Researcher: The target is a PABS domain-containing protein from Eubacteriales, possibly just one domain of it: MAARKLVTRVERPGAELQLWENRIEGRKEWEMVINGVFIMASYNHLSSELLVKNAVQRIDKREGLDILIGGLGMGYTVKEACRYPEVVRIEVVELDPVVVRWNRLYFQDENADCLDDARVRVVNGDFHDYVMVTPHVYDIITMDIDNGPMMLVQEGNRRVYDSEFFRKVRDILAPGGVFAVWSCNHDPGLAERLEEVFSVCEMDEVIEEHNRRQVPYYLYFAYDLKPQMYGDGRR

The starting design is a 73-residue minibinder: MKLLVKVELAQVKDGKPVLLGSASKVVESDDLDAYYAFLREFYKKHAELFEKYPQIELVIDTKEYSEDDELDE

Here is the predicted structure of the unmutated complex.
Amino acid sequence: MAARKLVTRVERPGAELQLWENRIEGRKEWEMVINGVFIMASYNHLSSELLVKNAVQRIDKREGLDILIGGLGMGYTVKEACRYPEVVRIEVVELDPVVVRWNRLYFQDENADCLDDARVRVVNGDFHDYVMVTPHVYDIITMDIDNGPMMLVQEGNRRVYDSEFFRKVRDILAPGGVFAVWSCNHDPGLAERLEEVFSVCEMDEVIEEHNRRQVPYYLYFAYDLKPQMYGDGRR
Amino acid sequence: MKLLVKVELAQVKDGKPVLLGSASKVVESDDLDAYYAFLREFYKKHAELFEKYPQIELVIDTKEYSEDDELDE
């Protein structure tokens, strides 16, 4: 048995946000629509969790981790970051104050009240601008603020997918740190631009399954190799 | 075009913000240097709060400037 309900709608100059609740066989699901575009659903959360999980797996450092998260969504990425005791500081940047409010009012089952965790700091503002001004360095920086450079929801977000921005991200990564980028498309051009800046770019394909449909998402992990003595004693 | 930039720093207690500091400045919309300098100055002024307090929210808001707007420091 399925039912779909508009729970809330916020309209302001240049933006309309809708929150829909679906109930399927007694299970609650959320769908968020911005400017008529489907943005996210609570049943598509694995790739948001793996954005942090797979970045943590690429870090050798095992304590005192600082994480910068671009994009709050329904809080799954922040929630995953909170699961690691080695993480001591989490900053999350969300452009839309409505999304922050909805995380506090509606998404408690999904995000486990992660915004109340003492390690979490919320920046309600533009991710690009915060990266340009933050005085901190981070062990992990995740970016999940648009559908990717091929399917932008916000045209202003094009500037977070160019090599110049990626160099700034590299400048605020701690040694051995990882930059993780979410994309709804397999995007060799994105990987290429990341490789212009970082010595390594790896891609994980994540298959989300809902109602017998399988949808792939793509996680790009960019980092530099640590300085080491090479095996024959080179300097 | 002139933009009014407002920055607020708050601590969230029981789901409600408690204002710790605020400032505003009018900048030209294409003057990114002034915009970033303003944000960096605000961070510098409130660094201990942002670094040491739990559950901090930083709100950065911009809108078109009107002569009736009230400015913070």

Where do they meet?

Modeller: The binder's third strand pairs its backbone with the target strand running from V122 to N124. Its first helix lies over target D129, M132 and V133 and reaches R89, R121 and H136. The loop between that helix and strand meets target D116 and A118. All structures and outcomes here come from comparing computed models, with nothing measured.

Researcher: With that as the working design, what does the binder edit L58E do?

Modeller: This candidate is expected to be a much weaker binder. L58, in the pairing strand, makes backbone hydrogen bonds to target V122 and N124 and rests against V123. With glutamate, the binder has no reliable placement, probably because burying a charge against valine is costly.

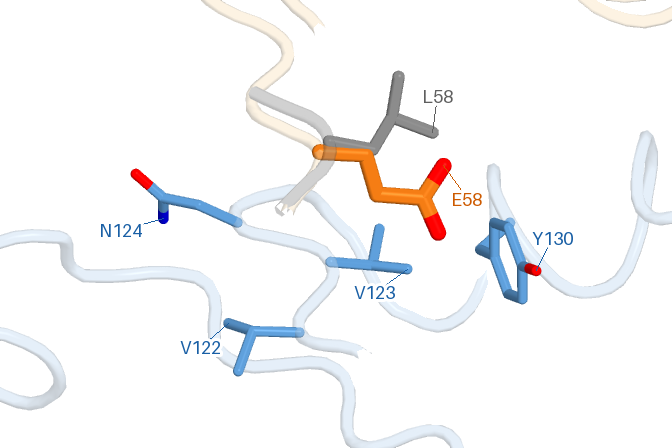
L58E, overlaid on the earlier pose near target V122, V123 and N124, with the old side chain gray, the new one orange and target residues blue. Throughout, dashed lines are the polar contacts of just the one model drawn; a bond that most other predictions lack is treated as absent in the text.

Researcher: What about F50L, E51Q and I56K together?

Modeller: Binding is predicted to be far weaker, and the pose becomes uncertain. In the binder's helix, F50 leans on target E91 and H136 while E51 forms a salt bridge with R89; in its strand, I56 pairs with target V122. Removing an acid and adding a base may suit this arginine-bearing surface poorly, but no edit can be singled out.

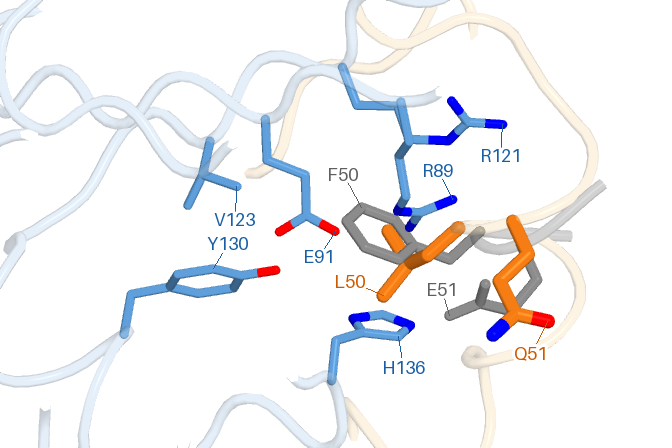
F50L and E51Q, overlaid on the earlier pose beside target R89, E91, R121 and H136.

Researcher: And F50M alone?

Modeller: It should bind about as well in the prediction, so the working design keeps F50. Methionine retains the backbone hydrogen bond to target R121 but gives up contact with E91 and H136, suggesting that those ring contacts are dispensable.

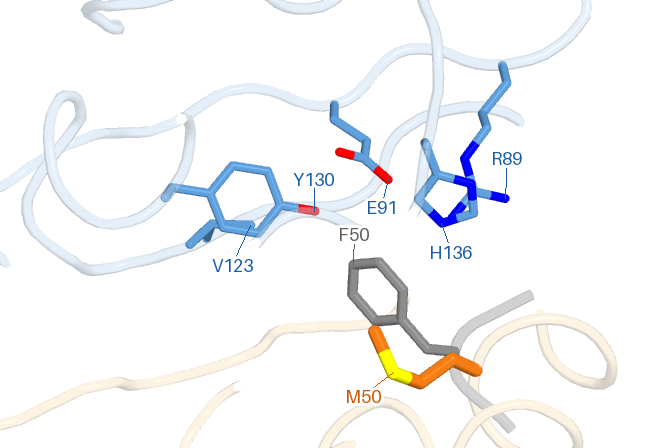
F50M among target R89, E91, V123, Y130 and H136.

Researcher: How do L39S, R40M and E51D fare?

Modeller: They give what is expected to be a much weaker binder, with no dependable pose. Binder L39 and R40 both cover target V133, and R40 hydrogen-bonds to the backbone of M132. Serine offers less hydrophobic surface, methionine cannot donate that bond, and aspartate shortens the reach toward target R89 and H136. Any of these could contribute.

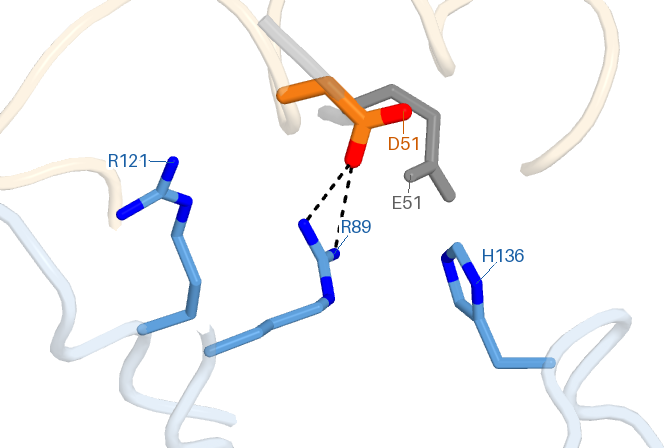
E51D with target R89, R121 and H136.

Researcher: What happens with I56E?

Modeller: Predicted binding is far weaker. I56 pairs with target V122 through its backbone, which glutamate could also do, yet the complex no longer settles into a clear arrangement. The contacts do not explain this, though a charge at the strand's edge, near target D116 and D117, may be unfavorable.

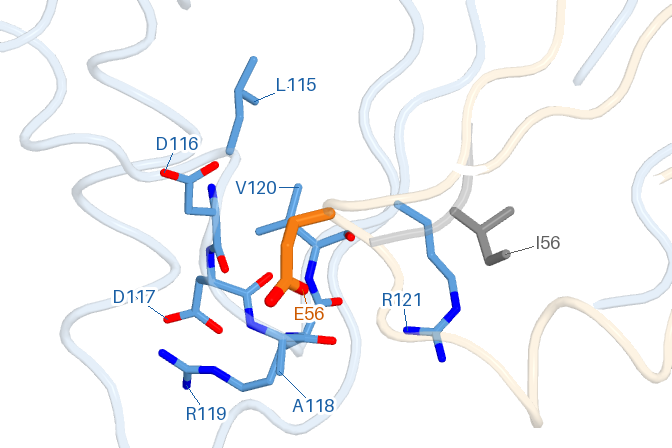
I56E, overlaid on the earlier pose along target L115 to R121.

Researcher: And Q55V, in the loop?

Modeller: A much weaker binder is expected here too. Q55 lies against target D116 and hydrogen-bonds to its backbone, whereas the valine candidate cannot be placed with confidence. Valine's side chain cannot make that bond, and its branching may also strain the loop.

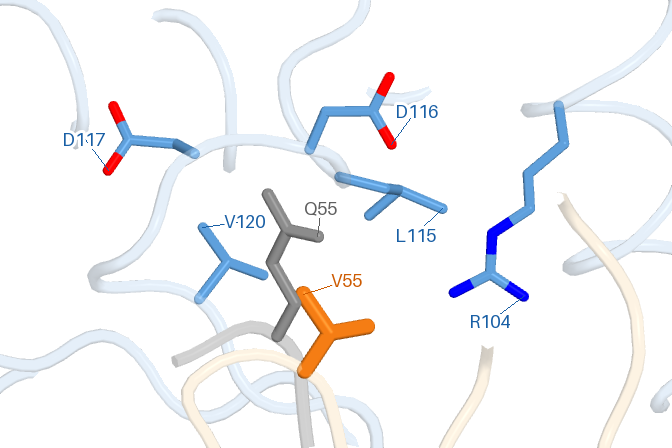
Q55V near target R104, L115, D116 and D117.

Researcher: What does R40K change?

Modeller: Expected binding is essentially unchanged, and R40 stays. Lysine still lies across target V133 but loses the hydrogen bond to the M132 backbone. That bond appears to matter little when a long, basic side chain remains.

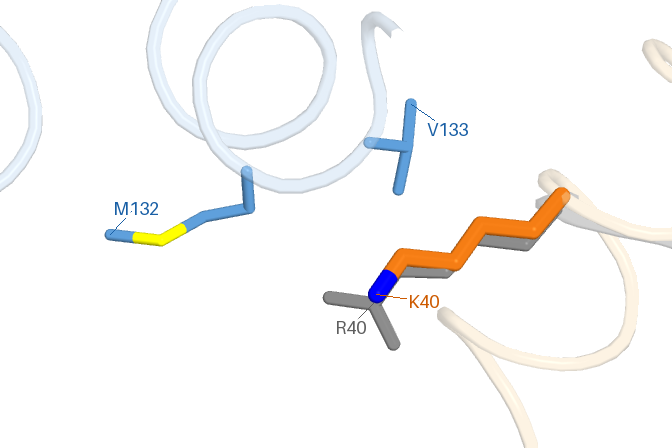
R40K beside target M132 and V133.

Researcher: How about E57L?

Modeller: That is expected to be a far weaker binder. E57, on the pairing strand, forms a salt bridge with target R104 and touches V122. Leucine contacts N124 instead, and binder Q55 loses its hydrogen bond to target D116. The charge pair probably helps hold both strand and loop in position.

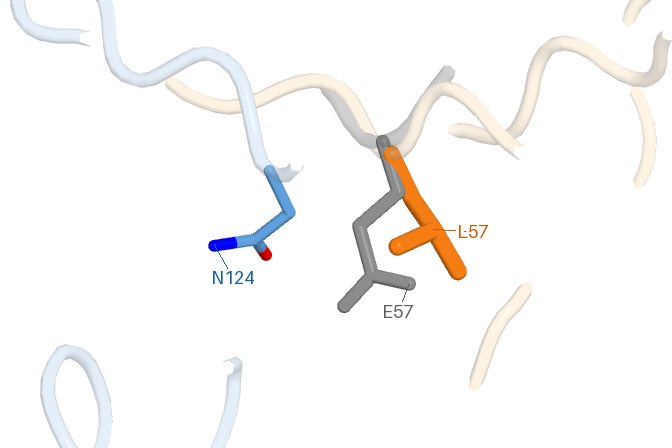
E57L beside target N124, with the old binder overlaid on the new pose.

Researcher: What comes of E51K, L58A and V59L?

Modeller: The prediction is a much weaker binder, leaving the starting sequence as the working design. K51 only grazes target R89 and R121, as might follow from like charges repelling. A58 keeps the strand's hydrogen bonds but no longer reaches target V123. L59 touches N124 as valine does, and binder I56 gains contact with target R121. The edits are not separable, but backbone pairing alone seems insufficient.

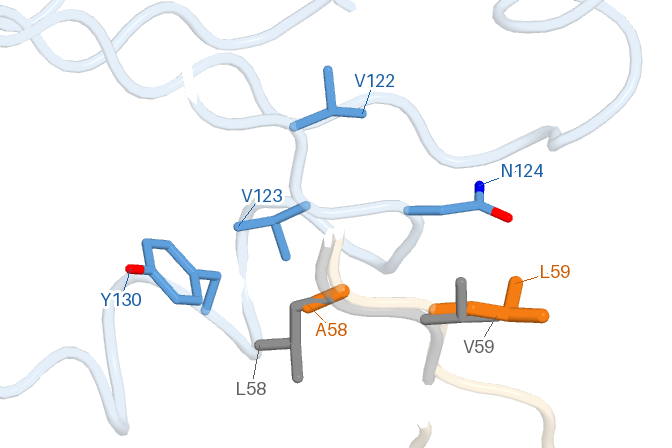
L58A and V59L opposite target V122, V123, N124 and Y130.

Researcher: And I56M?

Modeller: This candidate is expected to be a stronger binder and becomes the working design. Methionine keeps the backbone pairing with target V122 and adds contact with R121. Binder E51 also settles against target R89, while F50 loses touch with E91. A flexible, uncharged side chain plausibly fits along the hydrocarbon part of arginine without the cost of burying a charge, as glutamate might.

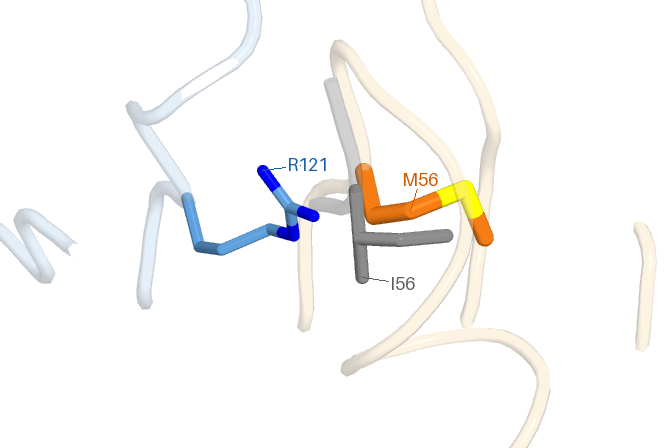
I56M next to target R121.

Researcher: On that background, what do F50W, Q55H and S66Q do?

Modeller: Together they are predicted to make a stronger binder, and all three join M56 in the working design. Phenylalanine at 50 touches target R121 in this background, and the larger tryptophan reaches V123 too. H55 gives up glutamine's hydrogen bond but lies against both D116 and A118 of the target. Loop position 66 has no consistent target contact before or after.

Elsewhere, binder E51 trades close packing with target R89 for a salt bridge, and binder Y43 leaves target Y130. Broader coverage by the rings is a reasonable explanation, though no edit is isolated.

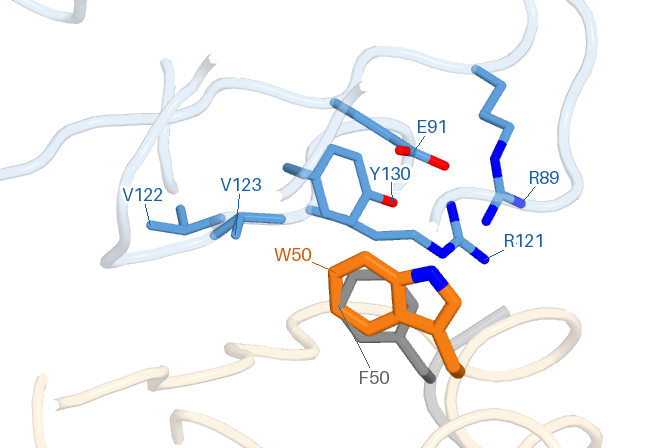
F50W among target R89, E91, R121, V123 and Y130.

Researcher: What about E51D, Y53L and H55N?

Modeller: Neither a stronger nor a weaker binder is expected, so these edits are not carried forward. D51 keeps the salt bridge to target R89 but loses H136. L53 preserves the loop's backbone hydrogen bond to R121, and N55 swaps histidine's packing for hydrogen bonds to the backbone of D116 and D117. Aspartate is tolerated in this company, hinting that L39S or R40M matters more in the earlier combination, although the backgrounds differ.

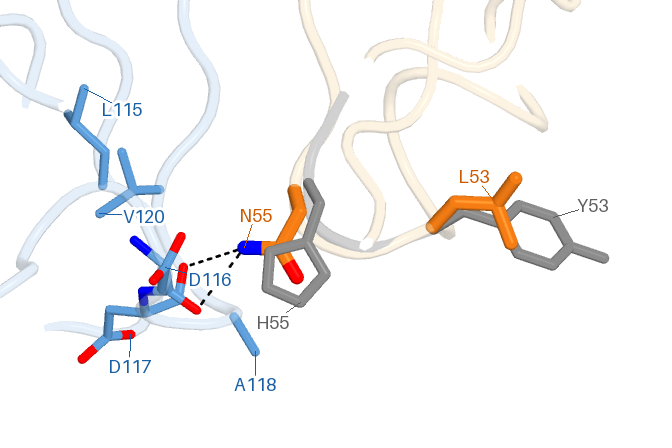
H55N and Y53L near target L115, D116, D117 and A118.

Researcher: How does Y36R compare?

Modeller: It is expected to be a weaker binder. From the first helix, Y36 hydrogen-bonds to target D129 and spreads over D129, M132 and V133. Arginine keeps M132 and V133 but loses D129, despite their opposite charges. The shape of the ring and the placement of its hydroxyl seem to count for more than charge.

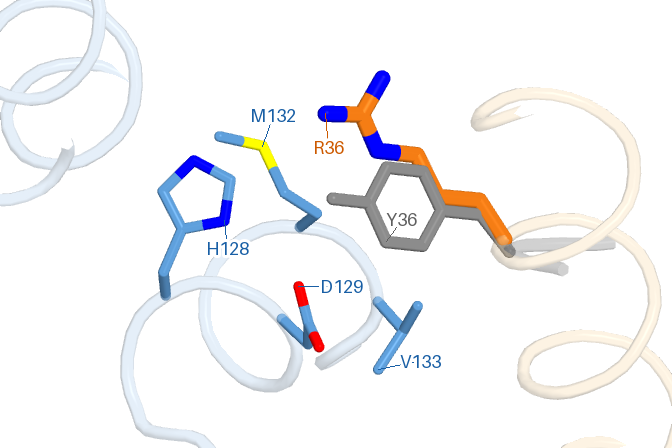
Y36R facing target H128, D129, M132 and V133.

Researcher: And E51L, K52W and E57V?

Modeller: Weaker binding is predicted. L51 still touches target H136 but loses its hydrogen bond there and its salt bridge to R89. V57 stays against V122 without the bridge to R104, and W52, like lysine, only brushes R121. New contacts from binder W50 to target E91 and binder Y43 to target H136 apparently fail to offset the missing charge pairs.

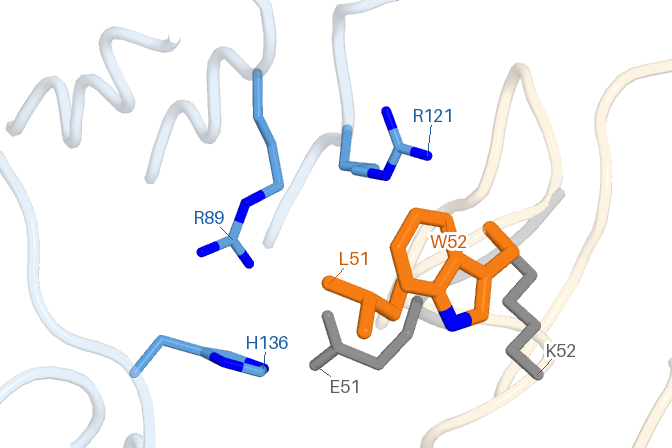
E51L and K52W beside target R89, R121 and H136.

Researcher: What is the effect of W50H, E51Y and P54Y?

Modeller: A far weaker binder is expected. The smaller H50 loses target V123. Y51 rests on R89 and H136 but cannot form a salt bridge. Y54 touches target A118 as proline does, while binder H55 loses that contact; binder Y43 gains a hydrogen bond to target Y130. Removing proline may also loosen the loop, but the contributions cannot be separated.

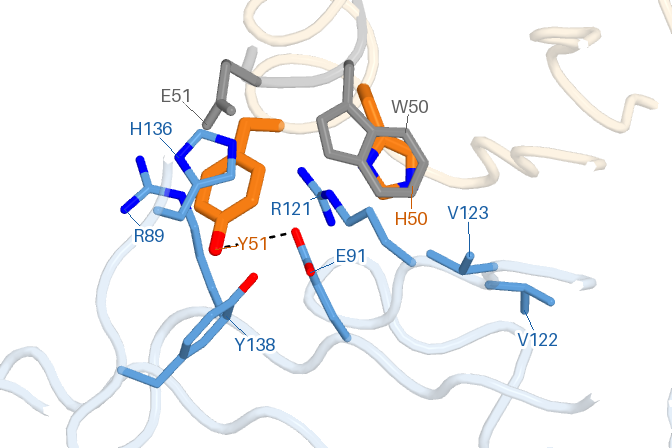
E51Y and W50H among target R89, E91, R121, V123 and H136.

Researcher: What does I60M do?

Modeller: The candidate is expected to be a comparable binder, so I60 remains. Methionine keeps the strand's backbone pairing with target N124 and reaches D129 and Y130, while binder V59 loses contact with N124. The gain and loss may cancel.

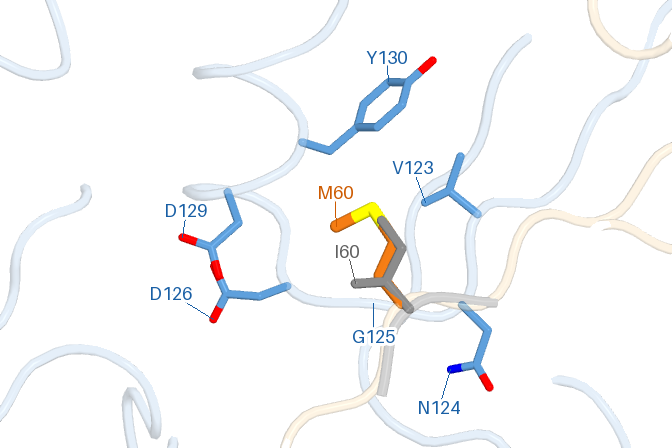
I60M near target N124, D129 and Y130.

Researcher: Which design comes out best overall?

Modeller: The working design with F50W, Q55H, I56M and S66Q, which has a confidently modelled interface and is expected to be a much stronger binder than the start: MKLLVKVELAQVKDGKPVLLGSASKVVESDDLDAYYAFLREFYKKHAELWEKYPHMELVIDTKEYQEDDELDE

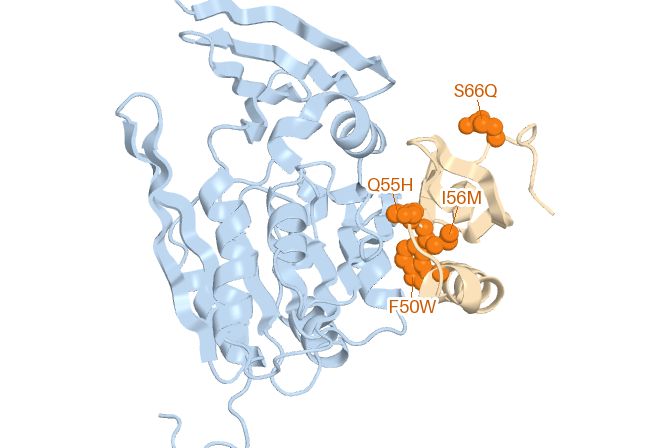
The whole final complex, with the target pale blue, the binder pale orange and side chains that differ from the start as orange spheres.

Researcher: So what does this target want from a binder?

Modeller: The predictions favor a strand that pairs with target V122 and N124 through binder positions 56, 58 and 60. They prefer methionine at 56, although its contact with target R121 does not persist in the final model. They also favor glutamate at 57 for target R104 and leucine at 58 over V123, while 60 accepts isoleucine or methionine.

On the binder's helix, they favor tyrosine at 36 for target D129 and accept arginine or lysine at 40. Evidence from combined edits, which is less certain, supports leucine at 39 against target V133, tryptophan at 50 across R121 and V123, and an acid at 51 for R89. Loop position 55 seems to need a polar side chain near target D116, such as histidine, glutamine or asparagine.

The predictions argue against charges at binder positions 56 and 58, valine at 55, arginine at 36, and hydrophobic replacements for the acids at 51 and 57.